Side-chain changes in a minibinder against a P-II nitrogen regulatory protein

The starting design is a 72-residue minibinder that lays four strands across a mostly helical face of nitrogen regulatory protein P-II 1/P-II 2 from Streptacidiphilus. Binding has not been measured, and every structure and outcome described here is computed.

Target sequence: MKLITAVLPASGFERVHEALRTLGIPGVTVTTVFARGVGPAHDEVYRGTRRRVELQPAVRLDLVTPDADAPDIVHVIAVAGVRGSIWVTPVERVVRIRTREWGETAL

Starting binder sequence: DRRRRFLFELRSKDNSLAALLFEFRSKDGKKKYQVFLFNAEKDSFDAEEFDGSDGRDPEEVAKKLLEEFAAQ

At the centre, binder Leu20, Phe36, Phe38 and Phe45 cover a largely nonpolar target patch formed by Ala19, Thr22, Leu23, Val76, Val79 and Ala80. On the binder's first strand, Arg4 hydrogen-bonds to the backbone of target Thr22 and Leu23, while Phe6 and Glu9 meet target His75. On the fourth, Asp43 forms a salt bridge with target Arg15. Each trial mutates the incumbent, the best binder so far, and is compared with it.

When p.Phe36Gln, p.Asp43Asn and p.Ser44Thr are applied, contact with the target is predicted to weaken. On the third strand, Gln36 gains a hydrogen bond to the backbone of target Ala19 but gives up the ring's packing on Thr22, Leu23 and Val76. Binder Asn43 trades the Arg15 salt bridge for hydrogen bonds to target Arg15 and the Ser11 backbone, and Thr44 remains peripheral. The cost cannot be assigned to one mutation, and the starting design stays.

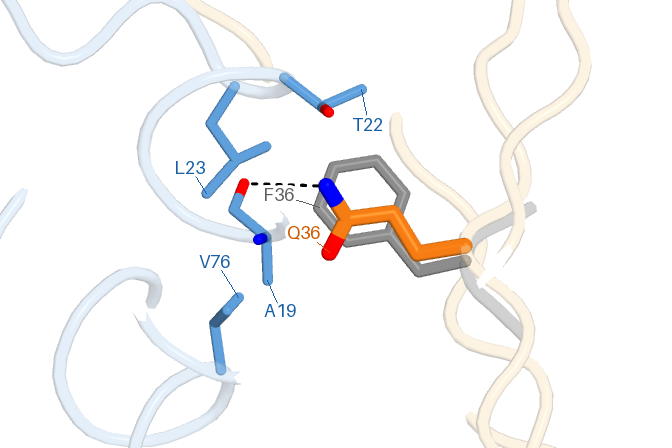
The p.Phe36Gln site with target Ala19, Thr22, Leu23 and Val76, showing the old side chain in gray, the new in orange and target residues in blue. Only one of the repeated predictions is pictured each time, with dashes for its possible hydrogen bonds; some don't hold up in repeat predictions, and the text doesn't count them.

With p.Arg3Met, p.Gln34Leu and p.Arg56Glu, engagement with the target likely fades sharply. Binder Met3, at a previously unengaged loop position, settles against target Leu23, Asp69, Asp72 and Ile73, but neighbouring Arg4 loses its backbone hydrogen bonds and packing. Neither Leu34 nor Glu56 holds a contact. The new nonpolar contact may be a poor substitute for the arginine's anchoring.

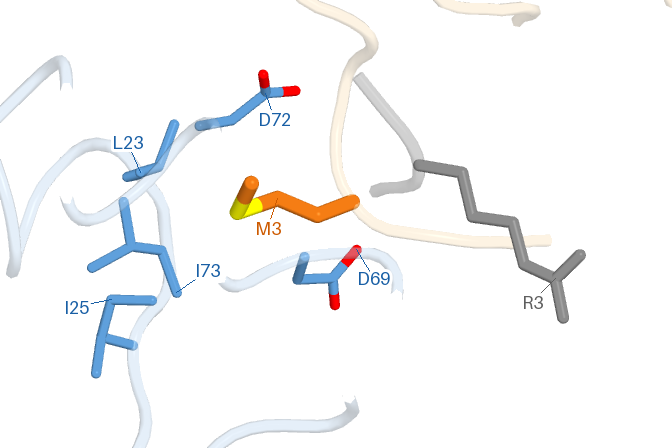
The p.Arg3Met site with target Leu23, Asp69, Asp72 and Ile73.

After p.Arg5Lys, p.Leu20Met and p.Asn39Tyr, the predicted affinity is much lower. On the second strand, Met20 keeps target Val76 and Val79 and adds His75. Binder Tyr39 gains a backbone hydrogen bond to target Arg15, while Lys5 stays marginal. However, binder Asp43 loses its salt bridge and Phe36 and Phe45 shed some packing, suggesting that local gains disturb the wider fit.

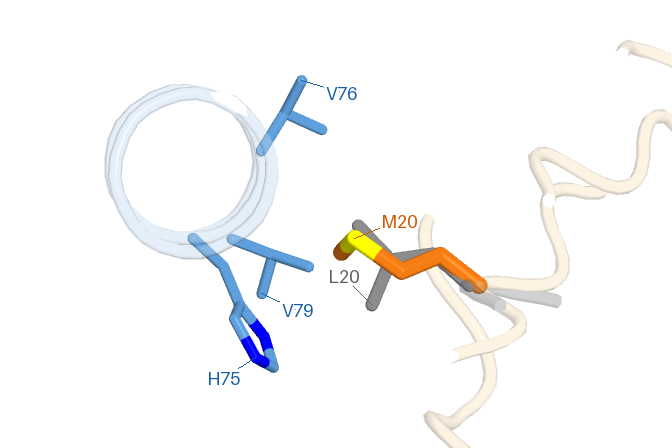
The p.Leu20Met site with target His75, Val76 and Val79.

The next trial combines p.Arg4Asn, p.Phe6His and p.Phe38Met: a far worse predicted binder. The model finds no reliable placement, so new contacts cannot be described. The mutations shorten the arginine that reached the target backbone and replace the phenyl rings against target His75 and against Ala19, Val79 and Ala80. Any of these could matter.

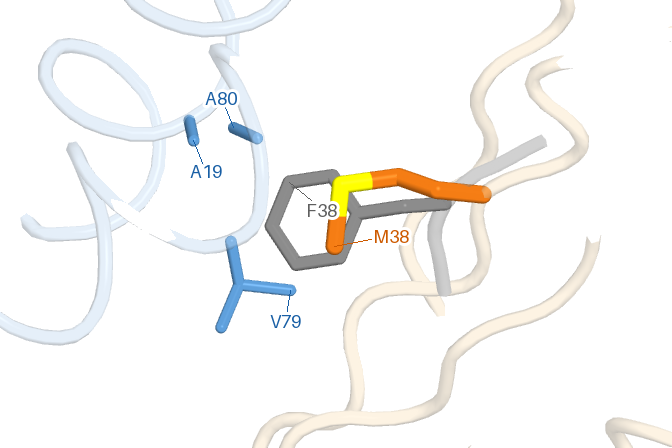
The p.Phe38Met site with target Ala19, Val79 and Ala80.

When p.Arg5His, p.Glu9Leu and p.Phe36Tyr are modelled, the complex is strongly destabilized, and its arrangement is again uncertain. Binder Arg5 contributed little contact, but leucine cannot reproduce Glu9's hydrogen bond to target His75. Tyr36 also brings a hydroxyl to a ring that lay on mostly nonpolar surface, where it might lack a partner.

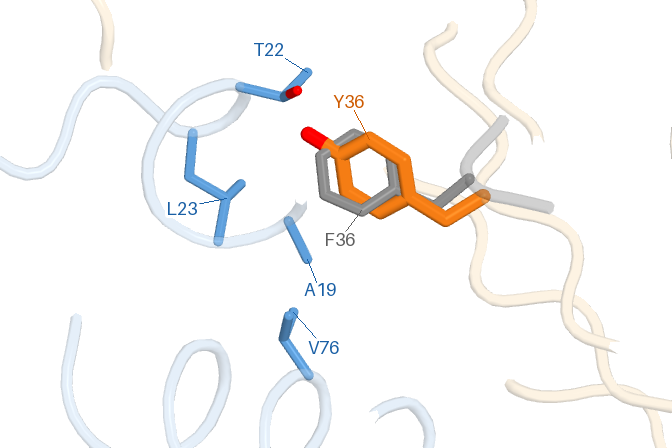
The p.Phe36Tyr site with target Ala19, Thr22, Leu23 and Val76.

For p.Phe6Leu, p.Lys13Ala and p.Phe36Gln, the prediction is that binding is up. Binder Leu6 keeps the backbone hydrogen bond to target Asp72 and packs against both Asp72 and His75, while Ala13 is out of contact. Gln36 again bonds to the target's Ala19 backbone, this time retaining Leu23. Binder Phe22 also reaches Leu23, and Gln34 bonds to the target's Thr22 backbone as Arg4 releases it. Since Gln36 appeared in the first trial too, its value may depend on its neighbours. All three mutations enter the incumbent.

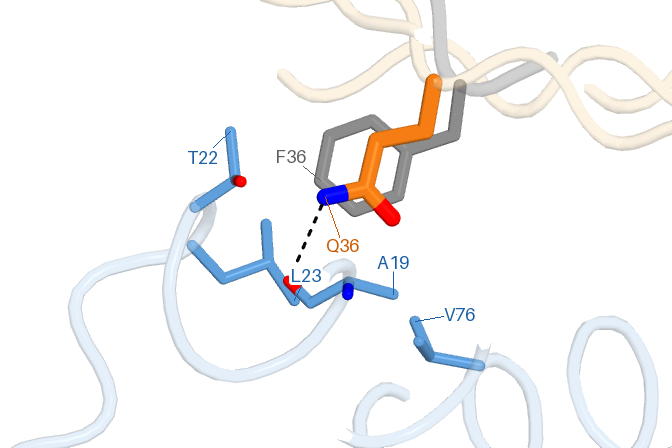
The p.Phe36Gln site with target Ala19, Thr22, Leu23 and Val76.

When p.Glu9Leu, p.Leu20Trp and p.Ala47Tyr are applied, contact with the target is expected to weaken greatly. No dependable pose emerges. Position 9 again loses its means of bonding to target His75, and tryptophan may be too bulky where leucine fitted against target Val76 and Val79. Tyr47 adds further bulk at the interface margin.

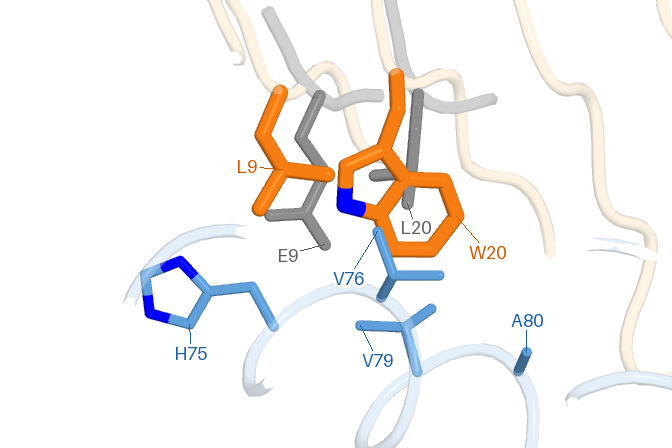
The p.Leu20Trp and p.Glu9Leu sites with target His75, Val76, Val79 and Ala80.

The engagement of the variant carrying p.Glu9Ile, p.Phe22His and p.Phe38Val likely fades steeply, and the model cannot place it with confidence. Ile9 offers no side-chain hydrogen bond, His22 makes the ring facing target Leu23 and Val76 polar, and Val38 is probably too short to span target Ala19, Val79 and Ala80.

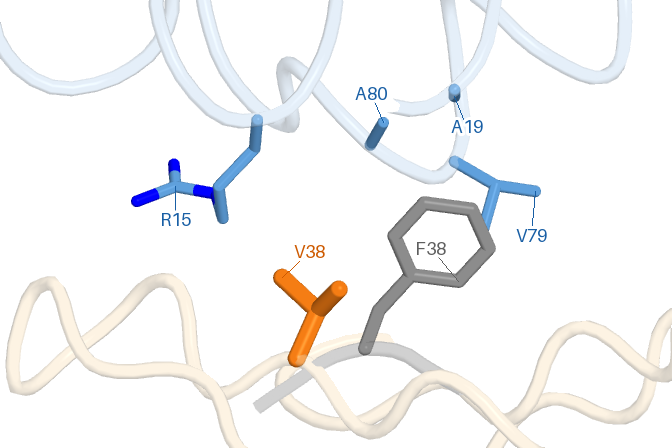
The p.Phe38Val site with target Arg15, Ala19, Val79 and Ala80.

After p.Ala40Asp, p.Ser44Thr and p.Glu60Ala, the computed affinity is higher. In a binder loop, Asp40 turns a glancing contact with target Arg15 into a salt bridge. The backbones of binder Thr44 and Asn39 now hydrogen-bond to the same arginine, and Phe38 and Phe45 pack against it. Surrounding both its charged tip and its aliphatic stem plausibly explains the gain. Helical Ala60 makes no contact, and all three mutations are carried forward.

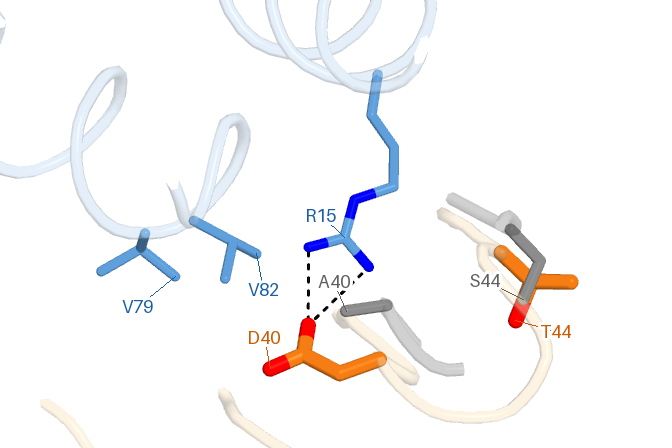
The p.Ala40Asp and p.Ser44Thr sites with target Arg15, Val79 and Val82.

Next come p.Arg4Gln, p.Leu6Val and p.Ala47Lys: a much worse binder by prediction. Gln4 still touches target Leu23 but lacks the arginine's bond to that backbone and its salt bridge to Asp69. Val6 leaves target Asp72 and His75 for Val76, and both Gln34 and Gln36 of the binder lose their bonds to the target backbone. A new salt bridge from Lys47 to target Glu18 apparently cannot compensate.

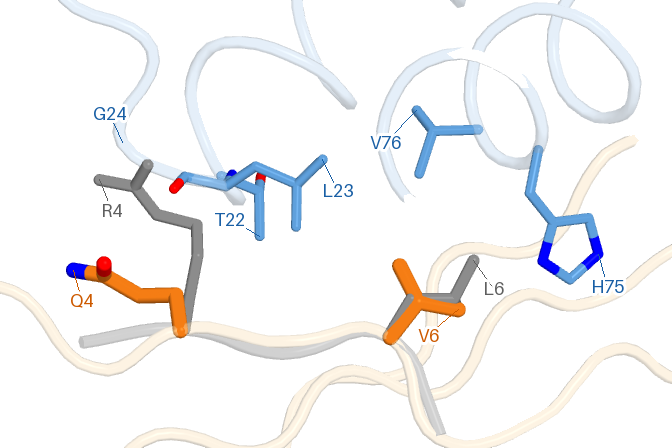
The p.Arg4Gln and p.Leu6Val sites with target Thr22, Leu23, Gly24, His75 and Val76, with the old binder laid onto the new pose.

When p.Leu6Tyr, p.Phe38Met and p.Thr44Tyr are modelled, the complex is severely destabilized. With no trustworthy pose, explanation is tentative. The tyrosines may crowd sites where smaller residues made backbone hydrogen bonds to target Asp72 and Arg15, and Met38 removes the flat ring that bridged target Arg15 and the nonpolar patch.

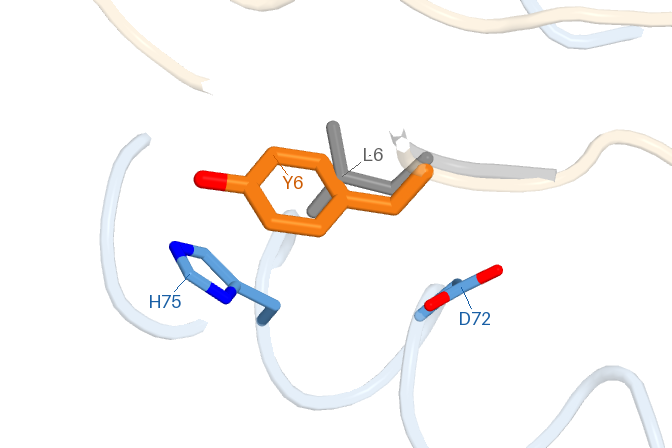
The p.Leu6Tyr site with target Asp72 and His75, with the variant laid onto the earlier design's pose.

The call for p.Leu6Ile, p.Glu9Asp and p.Phe45His is that predicted binding is far down. The binder shifts, and His45 touches only target Arg15, where phenylalanine also covered Glu18, Ala19 and Thr22. Ile6 loses the backbone bond to target Asp72 and exchanges His75 for Val76, although Asp9 still bonds to His75. As with valine, branching close to the backbone may fit position 6 poorly.

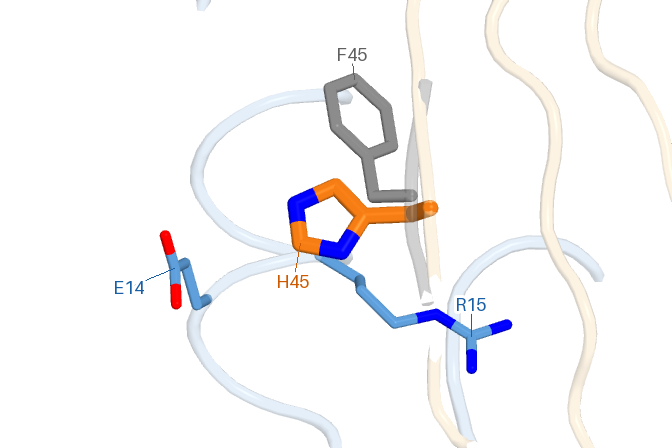
The p.Phe45His site with target Glu14 and Arg15, with the old binder laid onto the new pose.

When p.Arg2Glu and p.Leu20Ile are applied, contact with the target is predicted to weaken. Ile20 packs on target Val76 and Val79 just as leucine did, position 2 has no steady contact before or after, and binder Arg3 even gains a salt bridge to target Asp69. The contacts do not explain this result.

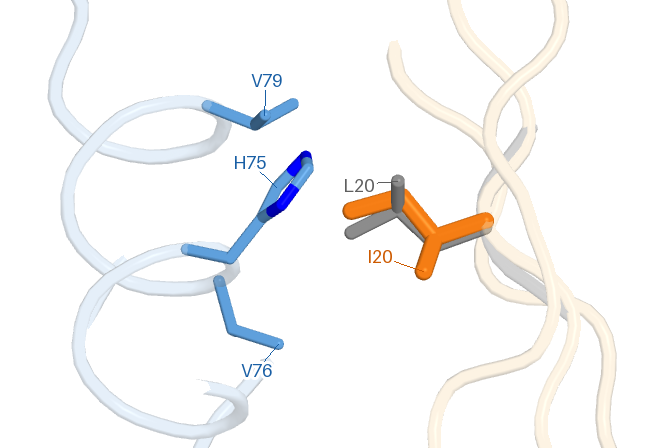
The p.Leu20Ile site with target His75, Val76 and Val79.

With p.Phe22Trp and p.Asp43Asn, engagement with the target likely intensifies. The larger second-strand ring keeps target Leu23 and Val76 and extends to Asp72. Binder Phe24 now reaches Leu23, though Arg4 stops packing there, and Gln34 and Gln36 gain hydrogen bonds to target Thr22. Asn43 gives up its salt bridge but packs on target Arg15 and bonds to the Ser11 backbone. Losing that charge may be affordable now that binder Asp40, absent in the first trial, pairs with the arginine. Both mutations join the incumbent.

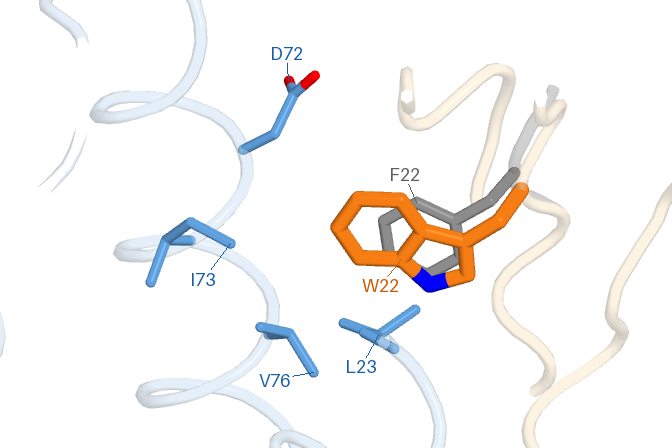
The p.Phe22Trp site with target Leu23, Asp72, Ile73 and Val76.

After p.Ala18Leu, p.Asp40Pro and p.Glu49Asp, the expected affinity is far lower. Pro40 rests on target Val82 in place of the Arg15 salt bridge, and binder Phe38 and Asn39 also release the arginine, although Asn43 gains a bond to it. Leu18 reaches target Val79 while binder Leu20 loses it, and Asp49 makes no contact. Dismantling the arginine's surroundings is a plausible cause.

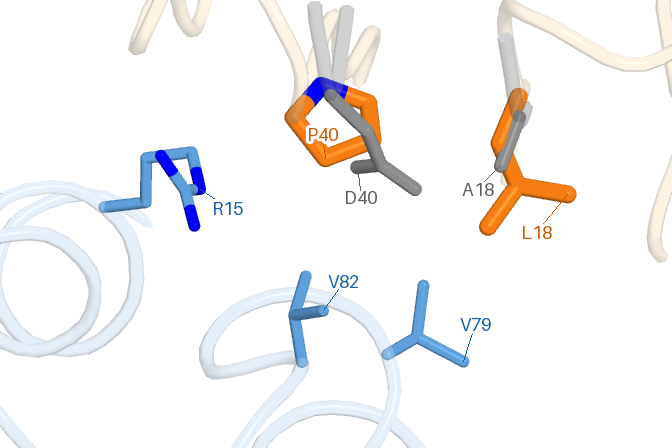
The p.Asp40Pro and p.Ala18Leu sites with target Arg15, Val79 and Val82.

The following trial pairs p.Thr44Ile with p.Phe45Glu: a far poorer predicted binder. Ile44 packs on target Arg15 and Glu18 but loses the backbone hydrogen bond. Glu45 keeps none of the ring's contacts, perhaps because a carboxylate suits neither target Ala19 nor the like-charged Glu18. Across the interface, binder Arg2 and Arg4 lose the salt bridges that the incumbent makes to target Asp69.

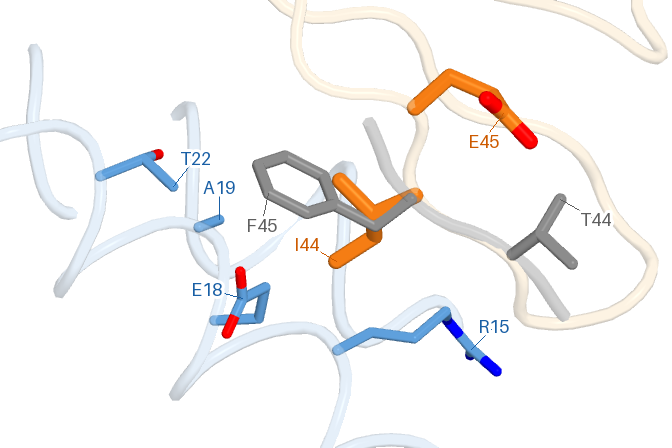
The p.Phe45Glu and p.Thr44Ile sites with target Arg15, Glu18, Ala19 and Thr22.

When p.Glu9Arg, p.Phe24Tyr and p.Phe45Tyr are modelled, the complex is destabilized. Arg9 touches target His75 without hydrogen-bonding, and Tyr24 leaves target Leu23. Tyr45 preserves the ring's packing and adds a hydrogen bond to target Thr22, but binder Gln36 loses its own bond there, so the hydroxyl may merely replace an existing partner.

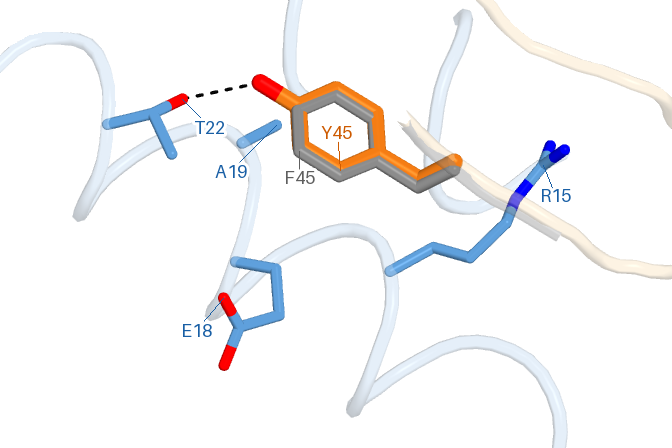
The p.Phe45Tyr site with target Arg15, Glu18, Ala19 and Thr22.

For p.Trp22Phe, p.Gln36Asn and p.Ala71Lys, predicted binding is down. Phe22 no longer reaches target Asp72. Asn36, one methylene shorter than glutamine, only grazes target Ala19, Thr22 and Leu23 and forms neither hydrogen bond. Binder Arg4 loses its polar contacts too, while Lys71 stays clear of the target. Reach appears to matter, although the two shortenings cannot be separated.

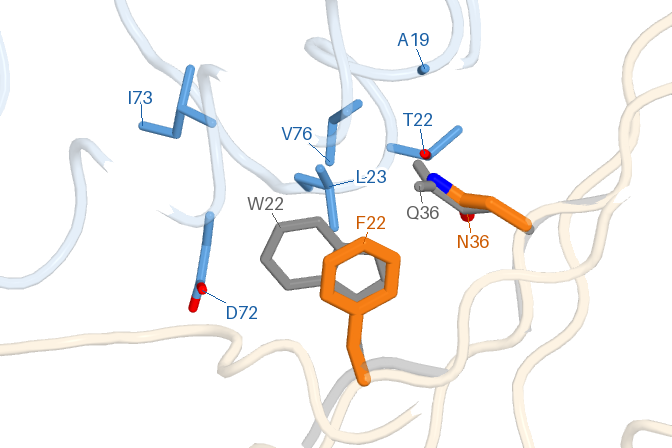
The p.Gln36Asn and p.Trp22Phe sites with target Ala19, Thr22, Leu23, Asp72, Ile73 and Val76.

When p.Arg2Ile, p.Leu6Asp and p.Glu9Ser are applied, contact with the target is expected to weaken. Ile2 forfeits the arginine's salt bridges to target Asp69 and Asp72 and its bond to the Ala68 backbone. Asp6 keeps its backbone bond and gains a hydrogen bond to target His75, but places a negative charge beside Asp72. Ser9 scarcely reaches His75. Together, these changes probably match the acidic edge less well.

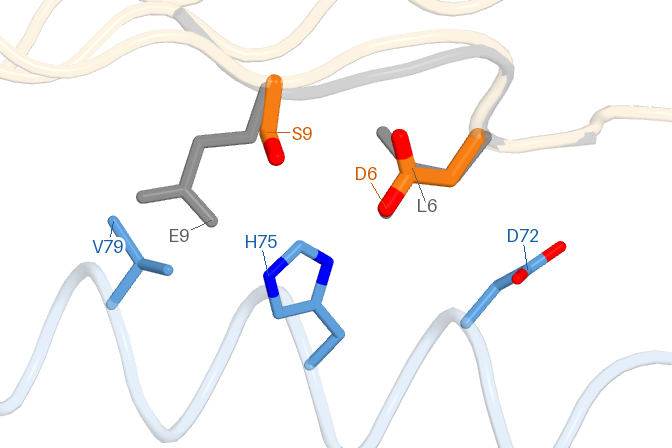
The p.Leu6Asp and p.Glu9Ser sites with target Asp72, His75 and Val79.

The best design is therefore the incumbent from the fourteenth trial, carrying p.Phe6Leu, p.Lys13Ala, p.Phe22Trp, p.Phe36Gln, p.Ala40Asp, p.Asp43Asn, p.Ser44Thr and p.Glu60Ala. It is predicted to bind far better than the start, with a confidently modelled interface.

Final binder sequence: DRRRRLLFELRSADNSLAALLWEFRSKDGKKKYQVQLFNDEKNTFDAEEFDGSDGRDPEAVAKKLLEEFAAQ

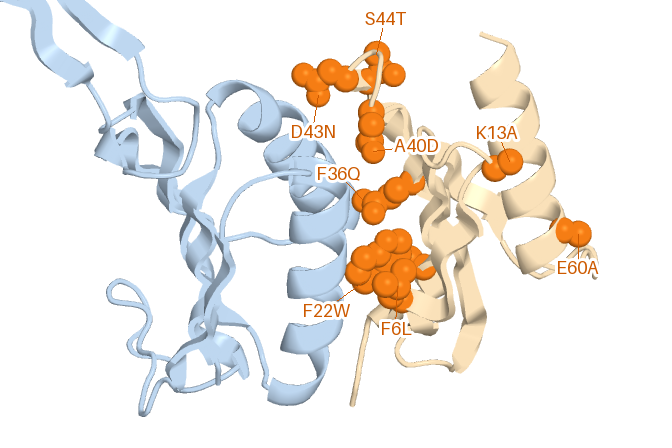
The final complex, with the target in pale blue, the binder in pale orange and side chains that differ from the start as orange spheres.

Because mutations were made in groups, the preferences at individual positions remain inferences. The predictions favor a nonpolar centre, with binder Leu20, Trp22, Phe24 and Phe38 covering target Ala19, Leu23, Val76, Val79 and Ala80, and Phe45 lying along the helix from Arg15 to Thr22. Beside them, binder Gln34 and Gln36 supply amides long enough to reach target Thr22 and exposed backbone.

At the edges, the predictions favor complementary charge. Target Arg15 is best served by an acid at binder position 40, backbone hydrogen bonds from positions 39 and 44, and packing from Phe38, Asn43 and Phe45. Target Asp69 and Asp72 suit arginines at binder positions 2 and 4, while His75 suits leucine at 6 and glutamate at 9. The changes to avoid are losing the ring at 38, placing polar or charged groups at 45, using beta-branched, acidic or polar aromatic residues at 6, replacing Glu9 or Leu20, and gaining one new contact at the expense of an established network.